Interviewer: The starting design is an antibody Fv: VH: QVQLVQSGAEVKKPGSSVKVSCKASGGSFSYSEFSWVRQAPGQGLEWMGGILPIFDTENYAQKFQGRVTITADESTSTAYMELSSLRSEDTAVYYCARGELRLGGWGFEYWGRGTLVTVSS VL: DIQMTQSPSTLSASVGDRVTITCRASEGISNYLAWYQQKPGKAPKLLIYKATSLYSGVPSRFSGSRSGTEFTLTISSLQPDDFATYYCQQNLRYPLTFGGGTKVEIK

Its target is an HNH endonuclease from Bacillales: MPRKALKKCNVMSCPELTSDTYCEQHREEKDLERKENHREYKRERKDKKEQAFYNSSEWIRLRDWKRSKSPLCEHCLKQGKLTPVDVVDHIEEIKDNPSRSLDPSNLMSLCHRHHNKKTARVKKEREQNKK

Predicted starting complex, target first:
């Protein structure tokens, strides 16, 4: 097989010669960069799909149905208080169980106060469970 | 009327790959969960993995991690399962199963008829 | 992974018998349990979802129950069409897992 001629690594100011576009060190660096770019693209794509879900007619119909069936904050109601619903939220979030995203039994009507408490609790639990 | 039509039977040599298709009609393809379940001769049901097209989210059983790829093509309403590095133990009927997201993933209402994959030297 | 232990593996019964099949989850799965019927050469067919809910078109002689992590499929009066293999499946967490199956045979 004919050998490729040696040329300078395509990274500015790199003195190394190679038969490829980059020397061995810079090839490794470029491969790592590609892997990280791929991971970031996948995260962004999934976030966009989740956002589109919340704008979907399927979700909006289910949310509105839940608000009509449970017009009071369910946590306040258990405490004997009558507080109007502000948010229909997933009991188990899409990130944790996407197959229950349209399950009516996985929805809870919450006031802003209880929704904010839940959001903070779930975020803390995720950070502790990362390890 | 919901239907799942799977590709035909295949005979494969060890070390090769197989890709089985599952064409869905009826219902909402995007708002469904598609799973692949196999059954070796005389054996029970084994979940291999699945995909939710609306979230582009796939999950695999650990046994198949690295050998199985499950994809979905919304434009053709078709789910695919590709199993690589085939062994004789992979001889089985491969089922496509579909559940509706509105049922919260409580079960698979619809099943293809199965695709026999035979792996022999 | 959540393991599903199904018993018995084989059951011999006569038409008219009350048949009980048990499935135990290795951890709590709430009501995320389905039952399937499979006849030889055919795909599985959904019988029960949400542990106790009868799927559309399934005869009322089939029922499901739950006690903690133990789930039971009952056929109140076995019919000739009921000789088949039955599987439970948990669908709370990935990977989804099946029980080992129970073959119901004619005595």
């Amino acid at each position: 097989m004919p050998r490729k001629a040696l040329k300078k690594c395509n990274v500015m100011s790199c003195p190394e010669l190679t038969s490829d576009t980059y020397c061995e060190q810079h090839r490794e660096e470029k491969d790592l960069e590609r892997k990280e770019n791929h991971r970031e693209y996948k995260r962004e794509r999934k976030d966009k799909k989740e956002q589109a879900f919340y704008n979907s007619s399927e979700w909006i119909r289910l949310r509105d149905w839940k608000r009509s069936k449970s017009p009071l904050c369910e946590h306040c109601l258990k405490q004997g208080k009558l507080t109007p619903v502000d948010v229909v939220d997933h009991i188990e979030e899409i990130k944790d169980n996407p197959s229950r995203s349209l399950d009516p039994s996985n929805l809870m009507s919450l006031c802003h106060r209880h929704h904010n408490k839940k959001t903070a609790r779930v975020k803390k639990e995720r950070e502790q469970n990362k390890k | 009327q919901v239907q799942l039509v799977q590709s035909g039977a295949e005979v494969k040599k060890p070390g090769s790959s197989v890709k089985v298709s599952c064409k869905a009609s009826g219902g909402s393809f995007s708002y469904s969960e598609f799973s692949w379940v196999r059954q070796a001769p005389g054996q029970g049901l084994e979940w291999m993995g699945g995909i939710l097209p609306i979230f582009d989210t796939e999950n695999y059983a650990q046994k198949f991690q690295g050998r199985v790829t499950i994809t979905a093509d919304e434009s053709t309403s078709t789910a695919y399962m590709e199993l690589s590095s085939l062994r004789s133990e992979d001889t089985a009927v491969y089922y496509c199963a579909r559940g509706e997201l509105r049922l919260g993933g409580w079960g698979f209402e619809y099943w293809g008829r199965g695709t026999l994959v035979t792996v022999s030297s | 992974d959540i393991q599903m232990t199904q018993s018995p593996s084989t059951l011999s019964a006569s038409v008219g018998d009350r048949v009980t099949i048990t499935c135990r989850a290795s951890e709590g799965i709430s009501n995320y349990l389905a039952w399937y019927q499979q006849k030889p050469g055919k795909a599985p067919k959904l019988l029960i979802y949400k542990a106790t809910s009868l799927y559309s078109g399934v005869p009322s002689r089939f029922s499901g129950s739950r006690s903690g992590t133990e789930f039971t499929l009952t056929i109140s009066s076995l019919q000739p069409d009921d000789f088949a293999t039955y599987y439970c499946q948990q669908n709370l967490r990935y990977p989804l897992t099946f029980g080992g199956g129970t073959k119901v045979e004619i005595k």

How does the antibody sit on it?

Designer: It has no reliable pose to begin with. Every structure here is modeled, so every effect on binding is a prediction. Numbering runs sequentially along each chain, not by an antibody scheme. Binder residues are marked heavy or light; all others are the target's.

Interviewer: Take heavy p.Gly104Arg in CDR-H3, where the glycine has no contacts we can assign. Might this mutant be expected to bind more poorly?

Designer: No, it should bind far better, and it becomes the running best. The arginine hydrogen-bonds to Ser99 and lies against Ser99, Arg100 and Asp103. A long polar side chain probably gives CDR-H3 a hold on this target loop.

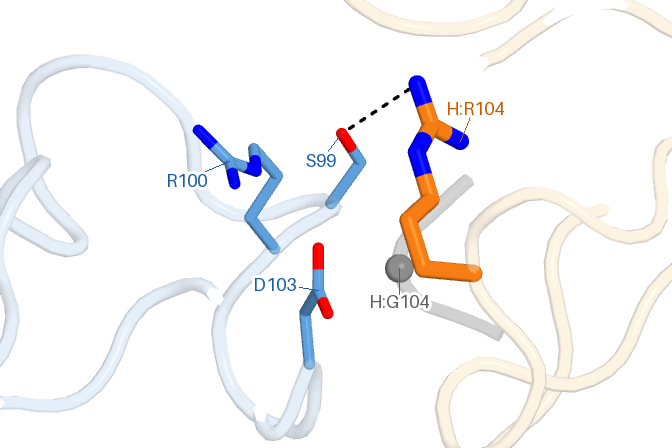
Heavy p.Gly104Arg beside Ser99, Arg100 and Asp103, with the old side chain gray, the new one orange and target residues blue. In every panel, a dashed line is a polar contact in that particular model; the text goes by what most predictions agree on, which may be fewer bonds.

Interviewer: Heavy Leu52 in CDR-H2 rests on Pro98 and Ser99. Does the antibody bind better with heavy p.Leu52Gln?

Designer: No, the prediction is far worse, and no dependable pose remains. A polar amide is probably a poor partner for the proline's hydrocarbon ring.

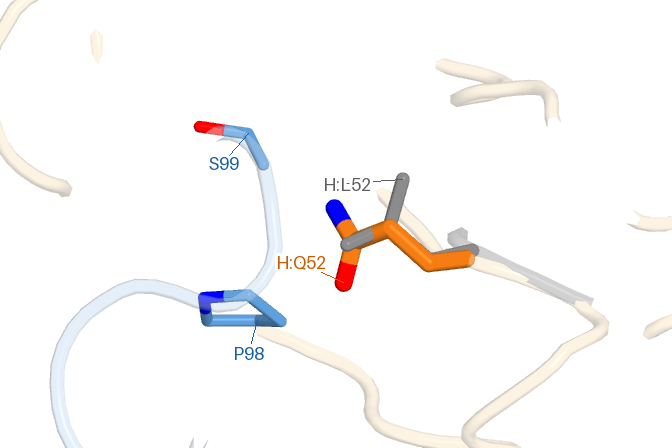
Heavy p.Leu52Gln with Pro98 and Ser99.

Interviewer: Heavy Thr57 in CDR-H2 touches Pro98, while light Tyr32 in CDR-L1 hydrogen-bonds to Arg100 and Asp103 and leans on the latter. Should heavy p.Thr57Ile with light p.Tyr32Leu bind worse than the running best?

Designer: Yes, it is predicted to be worse. The isoleucine still meets Pro98, and the heavy Pro53 backbone gains a hydrogen bond to Lys49, but the leucine makes no lasting contact. I suspect the lost tyrosine bonds, though the two mutations are not separated.

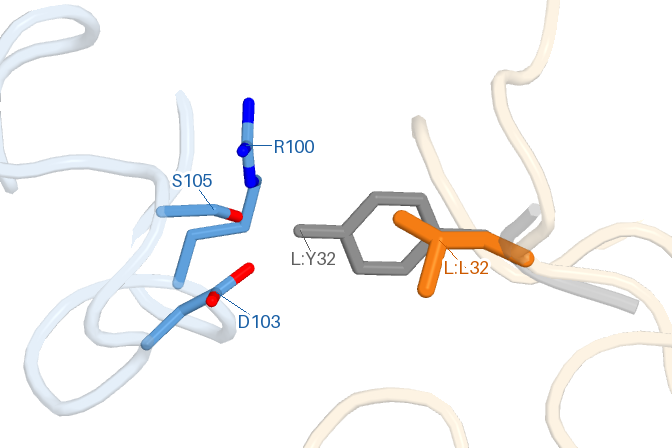
Light p.Tyr32Leu with Arg100, Asp103 and Ser105.

Interviewer: Heavy Tyr31 in CDR-H1 hydrogen-bonds to Ser56 and Glu58 and packs against Glu58 and Leu102. Does heavy p.Tyr31Arg improve affinity?

Designer: No, predicted affinity drops. The arginine forms a salt bridge with Glu58, and light Tyr32 picks up a hydrogen bond to Ser105, but the Ser56 and Leu102 contacts go. In this setting, the charge pair apparently does not repay what the tyrosine supplies.

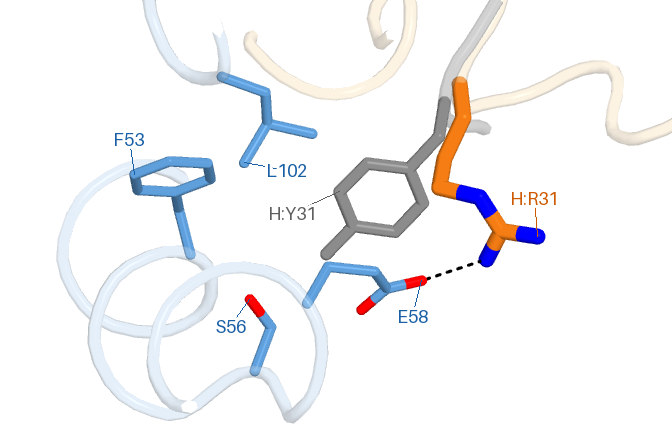
Heavy p.Tyr31Arg with Phe53, Ser56, Glu58 and Leu102.

Interviewer: Heavy Thr57 sits on Pro98, and light Tyr94 in CDR-L3 on Ser99. Can I order heavy p.Thr57Tyr with light p.Tyr94Asn without worrying about losing binding?

Designer: Yes, binding is predicted to improve, and this pair joins the running best. The new tyrosine keeps the Pro98 contact, the asparagine only grazes Ser99, and heavy Glu33 gains a hydrogen bond to Ser99. An aromatic ring may suit the proline, or a smaller light-chain residue may let the loop settle; neither can be credited alone.

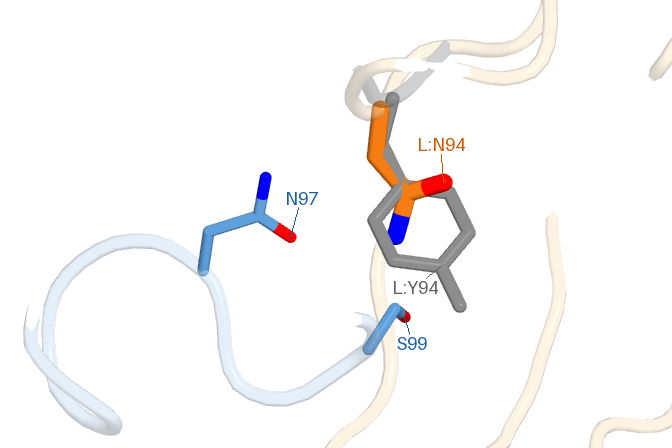
Light p.Tyr94Asn with Asn97 and Ser99.

Interviewer: Heavy Leu52 now contacts just Pro98. Does heavy p.Leu52Val make a weaker binder?

Designer: No, computed binding is about the same, so the leucine stays. Valine still reaches Pro98. Heavy Tyr57 adds contacts with Lys46 and Glu50, including a hydrogen bond to the glutamate, while heavy Arg104 stops packing on Ser99. A smaller nonpolar side chain seems sufficient here.

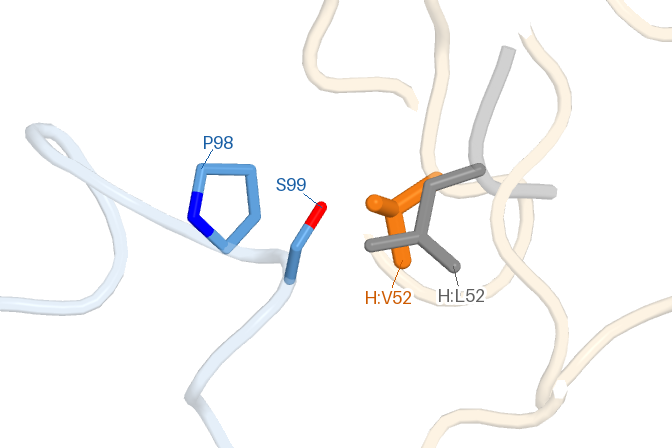
Heavy p.Leu52Val with Pro98 and Ser99.

Interviewer: Heavy Leu52 and heavy Tyr57 both lie against Pro98. Might heavy p.Leu52Lys with heavy p.Tyr57Asp be expected to bind more poorly?

Designer: Yes, far poorer binding is expected, and the pose becomes uncertain. Charges beside a proline ring would give up water with little in return, though either mutation could be responsible.

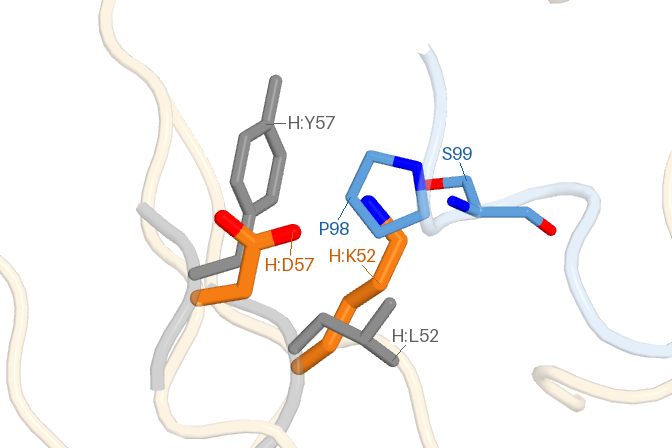
Heavy p.Tyr57Asp and heavy p.Leu52Lys laid onto the earlier design's pose, with Pro98 and Ser99.

Interviewer: Heavy Tyr31 hydrogen-bonds to Glu58 and packs against it and Leu102; heavy Ile54 in CDR-H2 brushes Lys49. Is binding better with heavy p.Tyr31Lys and heavy p.Ile54Asp?

Designer: No, it is predicted to be far worse. Each new charge looks complementary to a nearby target residue, yet no trustworthy pose emerges. Lost nonpolar surface may matter, but there are no contacts to confirm that.

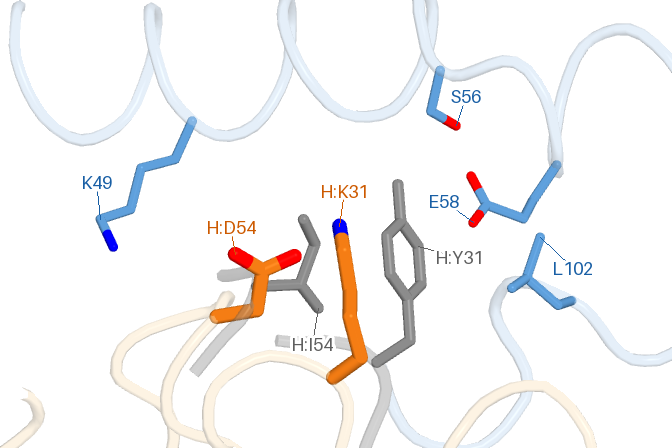
Heavy p.Tyr31Lys and heavy p.Ile54Asp with Lys49, Ser56, Glu58 and Leu102.

Interviewer: Heavy Asp56 in CDR-H2 forms a salt bridge with Arg45 and touches Lys49, while light Asn94 skims Ser99. Should heavy p.Asp56Asn with light p.Asn94Arg bind worse than the running best?

Designer: Yes, far worse by prediction, again without a settled pose. Neutralizing the aspartate removes a charge partner for a basic helix, and the arginine may crowd the target loop. Their shares are unknown.

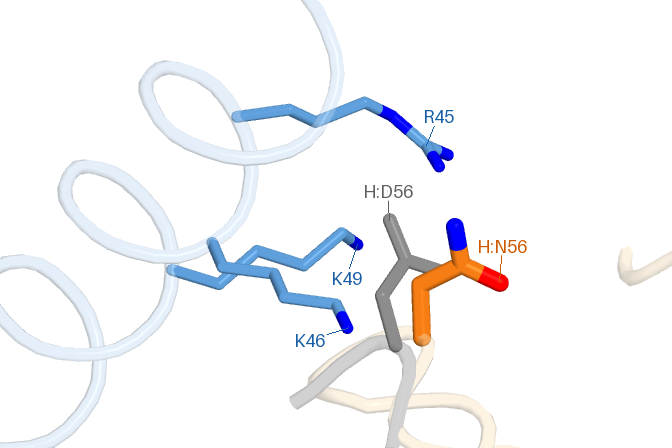
Heavy p.Asp56Asn laid onto the earlier design's pose, with Arg45, Lys46 and Lys49.

Interviewer: Consider heavy p.Leu52Thr, heavy p.Tyr57Thr, heavy p.Gly99Ala and light p.Asn94Tyr together. The first two residues touch Pro98, the CDR-H3 glycine has no steady contact, and the asparagine grazes Ser99. Does affinity improve?

Designer: No, predicted affinity drops sharply. Both threonines reach Pro98, the alanine stays out of contact, and the tyrosine meets Asn97 and Pro98. Despite gains at Phe53 and Ser105, three links disappear: heavy Glu33 to Ser99, heavy Leu101 to Leu102, and the salt bridge from light Arg93 to Glu92. Undoing the earlier helpful pair plausibly contributes, as may polarity at heavy position 52.

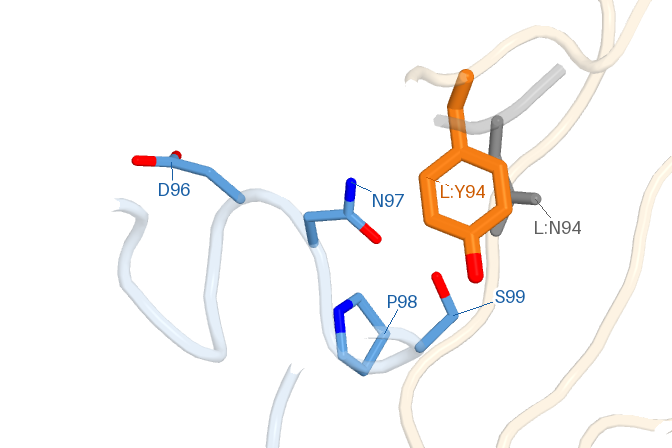
Light p.Asn94Tyr with Asp96, Asn97, Pro98 and Ser99.

Interviewer: Light Leu92 in CDR-L3 packs against Arg100, and its backbone hydrogen-bonds to Asn97. Can I order light p.Leu92Gln without losing binding?

Designer: No, binding likely drops a great deal. The backbone bond survives, but the Arg100 packing goes, and light Tyr32 stops packing on Asp103, though it gains a bond to Ser105. Leucine probably covers the hydrocarbon part of the arginine in a way glutamine does not.

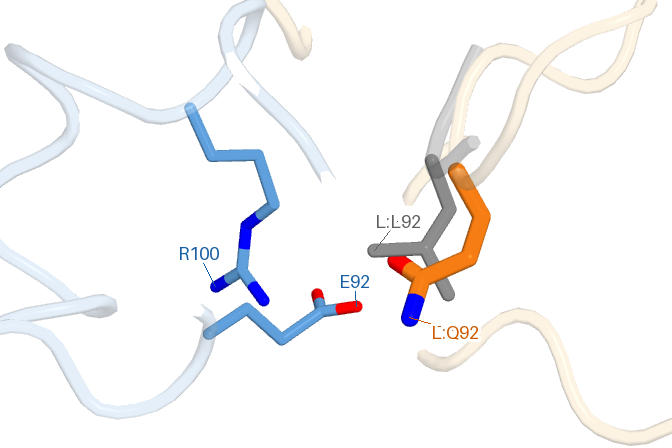
Light p.Leu92Gln with Glu92 and Arg100.

Interviewer: Heavy Tyr31 engages Glu58 and Leu102, heavy Leu52 Pro98, heavy Asp56 Arg45 and Lys49, and light Tyr32 Arg100 and Asp103. Does combining heavy p.Tyr31Phe, heavy p.Leu52Ile, heavy p.Asp56Tyr and light p.Tyr32Asn make a weaker binder?

Designer: Yes, weaker in the model. The phenylalanine packs against Phe53, Ser56, Glu58 and Leu102, the isoleucine against Pro98 and Ser99, and the new tyrosine against Arg45 and Lys49. But the Glu58 hydrogen bond and Arg45 salt bridge are gone, the asparagine holds nothing, and light Leu92 loses Asn97 and Arg100. Broader packing seemingly cannot cover those losses.

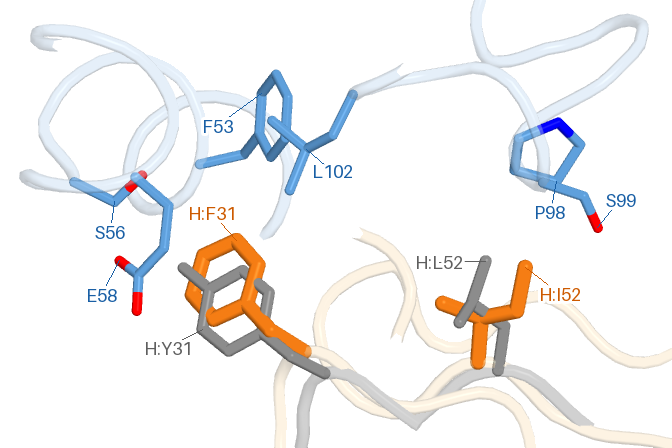
Heavy p.Tyr31Phe and heavy p.Leu52Ile with Phe53, Ser56, Glu58, Pro98, Ser99 and Leu102.

Interviewer: Light Tyr32 hydrogen-bonds to Arg100 and Asp103. Might light p.Tyr32Gln alone be expected to bind more poorly?

Designer: Yes, poorer binding is expected. The glutamine finds no steady partner, and new salt bridges from heavy Glu58 to Lys42 and heavy Glu74 to Lys49 do not compensate. Leucine and asparagine also lose contact here, suggesting that the site needs tyrosine's rigid reach and hydroxyl together.

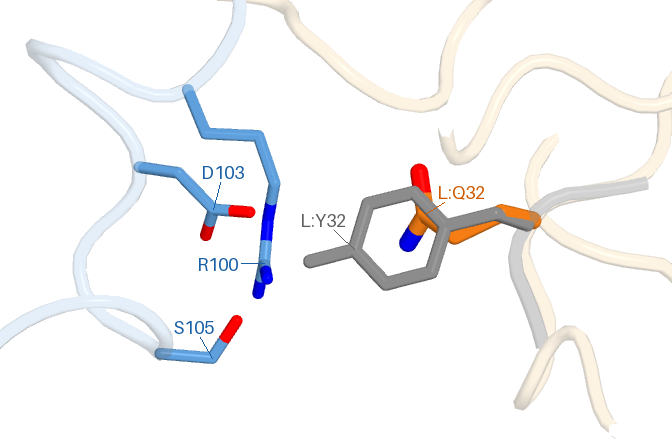
Light p.Tyr32Gln with Arg100, Asp103 and Ser105.

Interviewer: Heavy Tyr31 contacts Glu58 and Leu102, and heavy Asp56 pairs with Arg45. Is binding better with heavy p.Tyr31His and heavy p.Asp56Gly?

Designer: No, the prediction is worse. Histidine only packs against Glu58, and glycine scarcely meets Lys46 and Lys49. Heavy Tyr57 gains Lys46 and Glu50, but the missing salt bridge, hydrogen bond and Leu102 contact probably outweigh that.

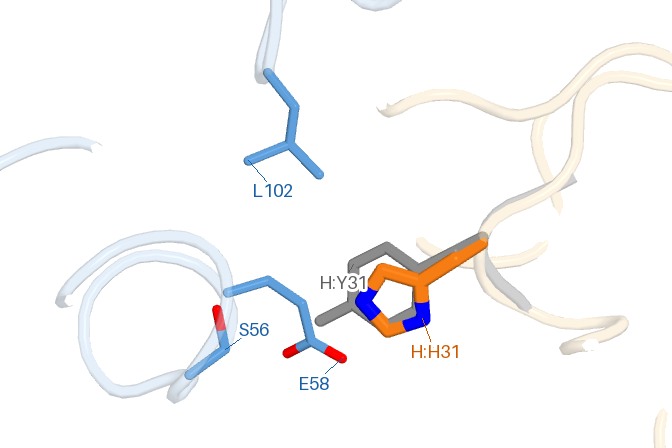
Heavy p.Tyr31His with Ser56, Glu58 and Leu102.

Interviewer: Take heavy p.Tyr31Arg, heavy p.Arg104Gln, heavy p.Gly105Pro and light p.Asn91His. The tyrosine holds Glu58 and Leu102, and the arginine hydrogen-bonds to and packs against Ser99. The CDR-H3 glycine and CDR-L3 asparagine have no steady contacts. Should this mutant bind worse than the running best?

Designer: No, it should bind better, and all four mutations are kept. Heavy Arg31 forms a salt bridge with Glu58, the glutamine just brushes Asp103, the proline lies against Ser99 and Arg100, and the histidine makes no lasting contact. Heavy Tyr57 trades Pro98 for Lys46 and a hydrogen bond to Glu50, and the heavy Pro53 backbone bonds to Lys49. The heavy Glu33 bond to Ser99 and light Arg93 salt bridge to Glu92 are lost. Proline may stiffen CDR-H3 while taking over the old arginine's packing, but no mutation is isolated, and heavy p.Tyr31Arg alone is unfavorable in the earlier background.

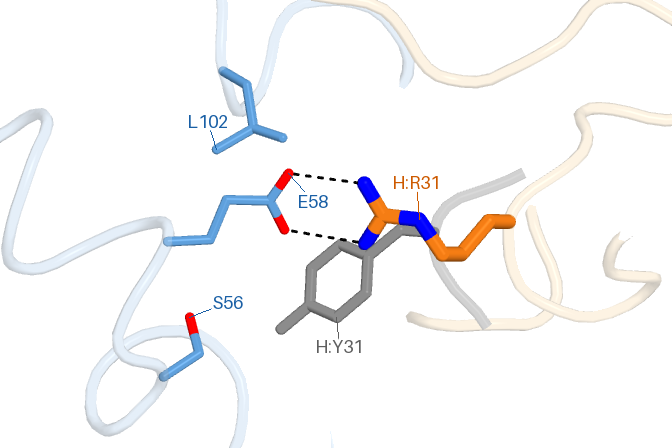
Heavy p.Tyr31Arg with Ser56, Glu58 and Leu102.

Interviewer: Which design is best overall?

Designer: That last mutant, which has a confident interface and is predicted to bind far better than the start: VH: QVQLVQSGAEVKKPGSSVKVSCKASGGSFSRSEFSWVRQAPGQGLEWMGGILPIFDYENYAQKFQGRVTITADESTSTAYMELSSLRSEDTAVYYCARGELRLQPWGFEYWGRGTLVTVSS VL: DIQMTQSPSTLSASVGDRVTITCRASEGISNYLAWYQQKPGKAPKLLIYKATSLYSGVPSRFSGSRSGTEFTLTISSLQPDDFATYYCQQHLRNPLTFGGGTKVEIK

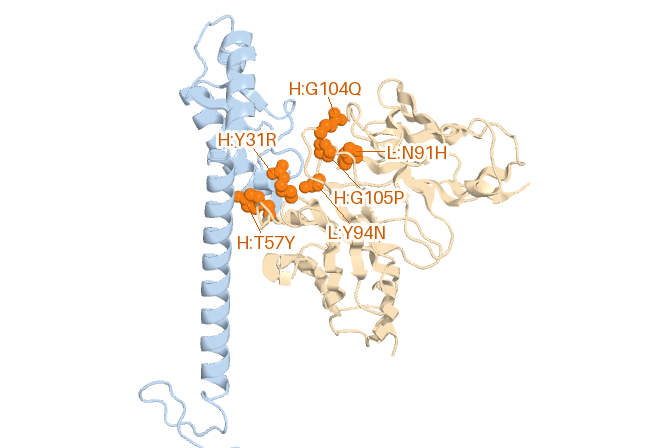
The whole final complex, with the target pale blue, the binder pale orange and side chains that differ from the start as orange spheres.

Interviewer: What does this target want from a binder?

Designer: The predictions favor close nonpolar cover from Pro98 to Leu102: leucine or valine at heavy 52, heavy Phe55 against Phe53, Ile94 and Pro98, heavy Leu101 and heavy Leu103 on Leu102, and light Leu92 on Arg100. Heavy position 104 benefits from arginine over glycine, although the best design covers Ser99 and Arg100 with heavy Pro105 instead. Light Tyr32 supplies hydrogen bonds to Arg100, Asp103 and Ser105.

Around that core, the models pair heavy Asp56, heavy Glu58 and framework heavy Glu74 with Arg45, Lys46 and Lys49, and heavy Tyr57 with Glu50. The target's Glu58 takes tyrosine at heavy 31, or arginine in the final combination.

They disfavor polar replacements at heavy 52 or light 92, and giving up light Tyr32. Removing the heavy Asp56 charge also looks risky, though it only occurs alongside other mutations. A new salt bridge alone is no assurance of better predicted binding.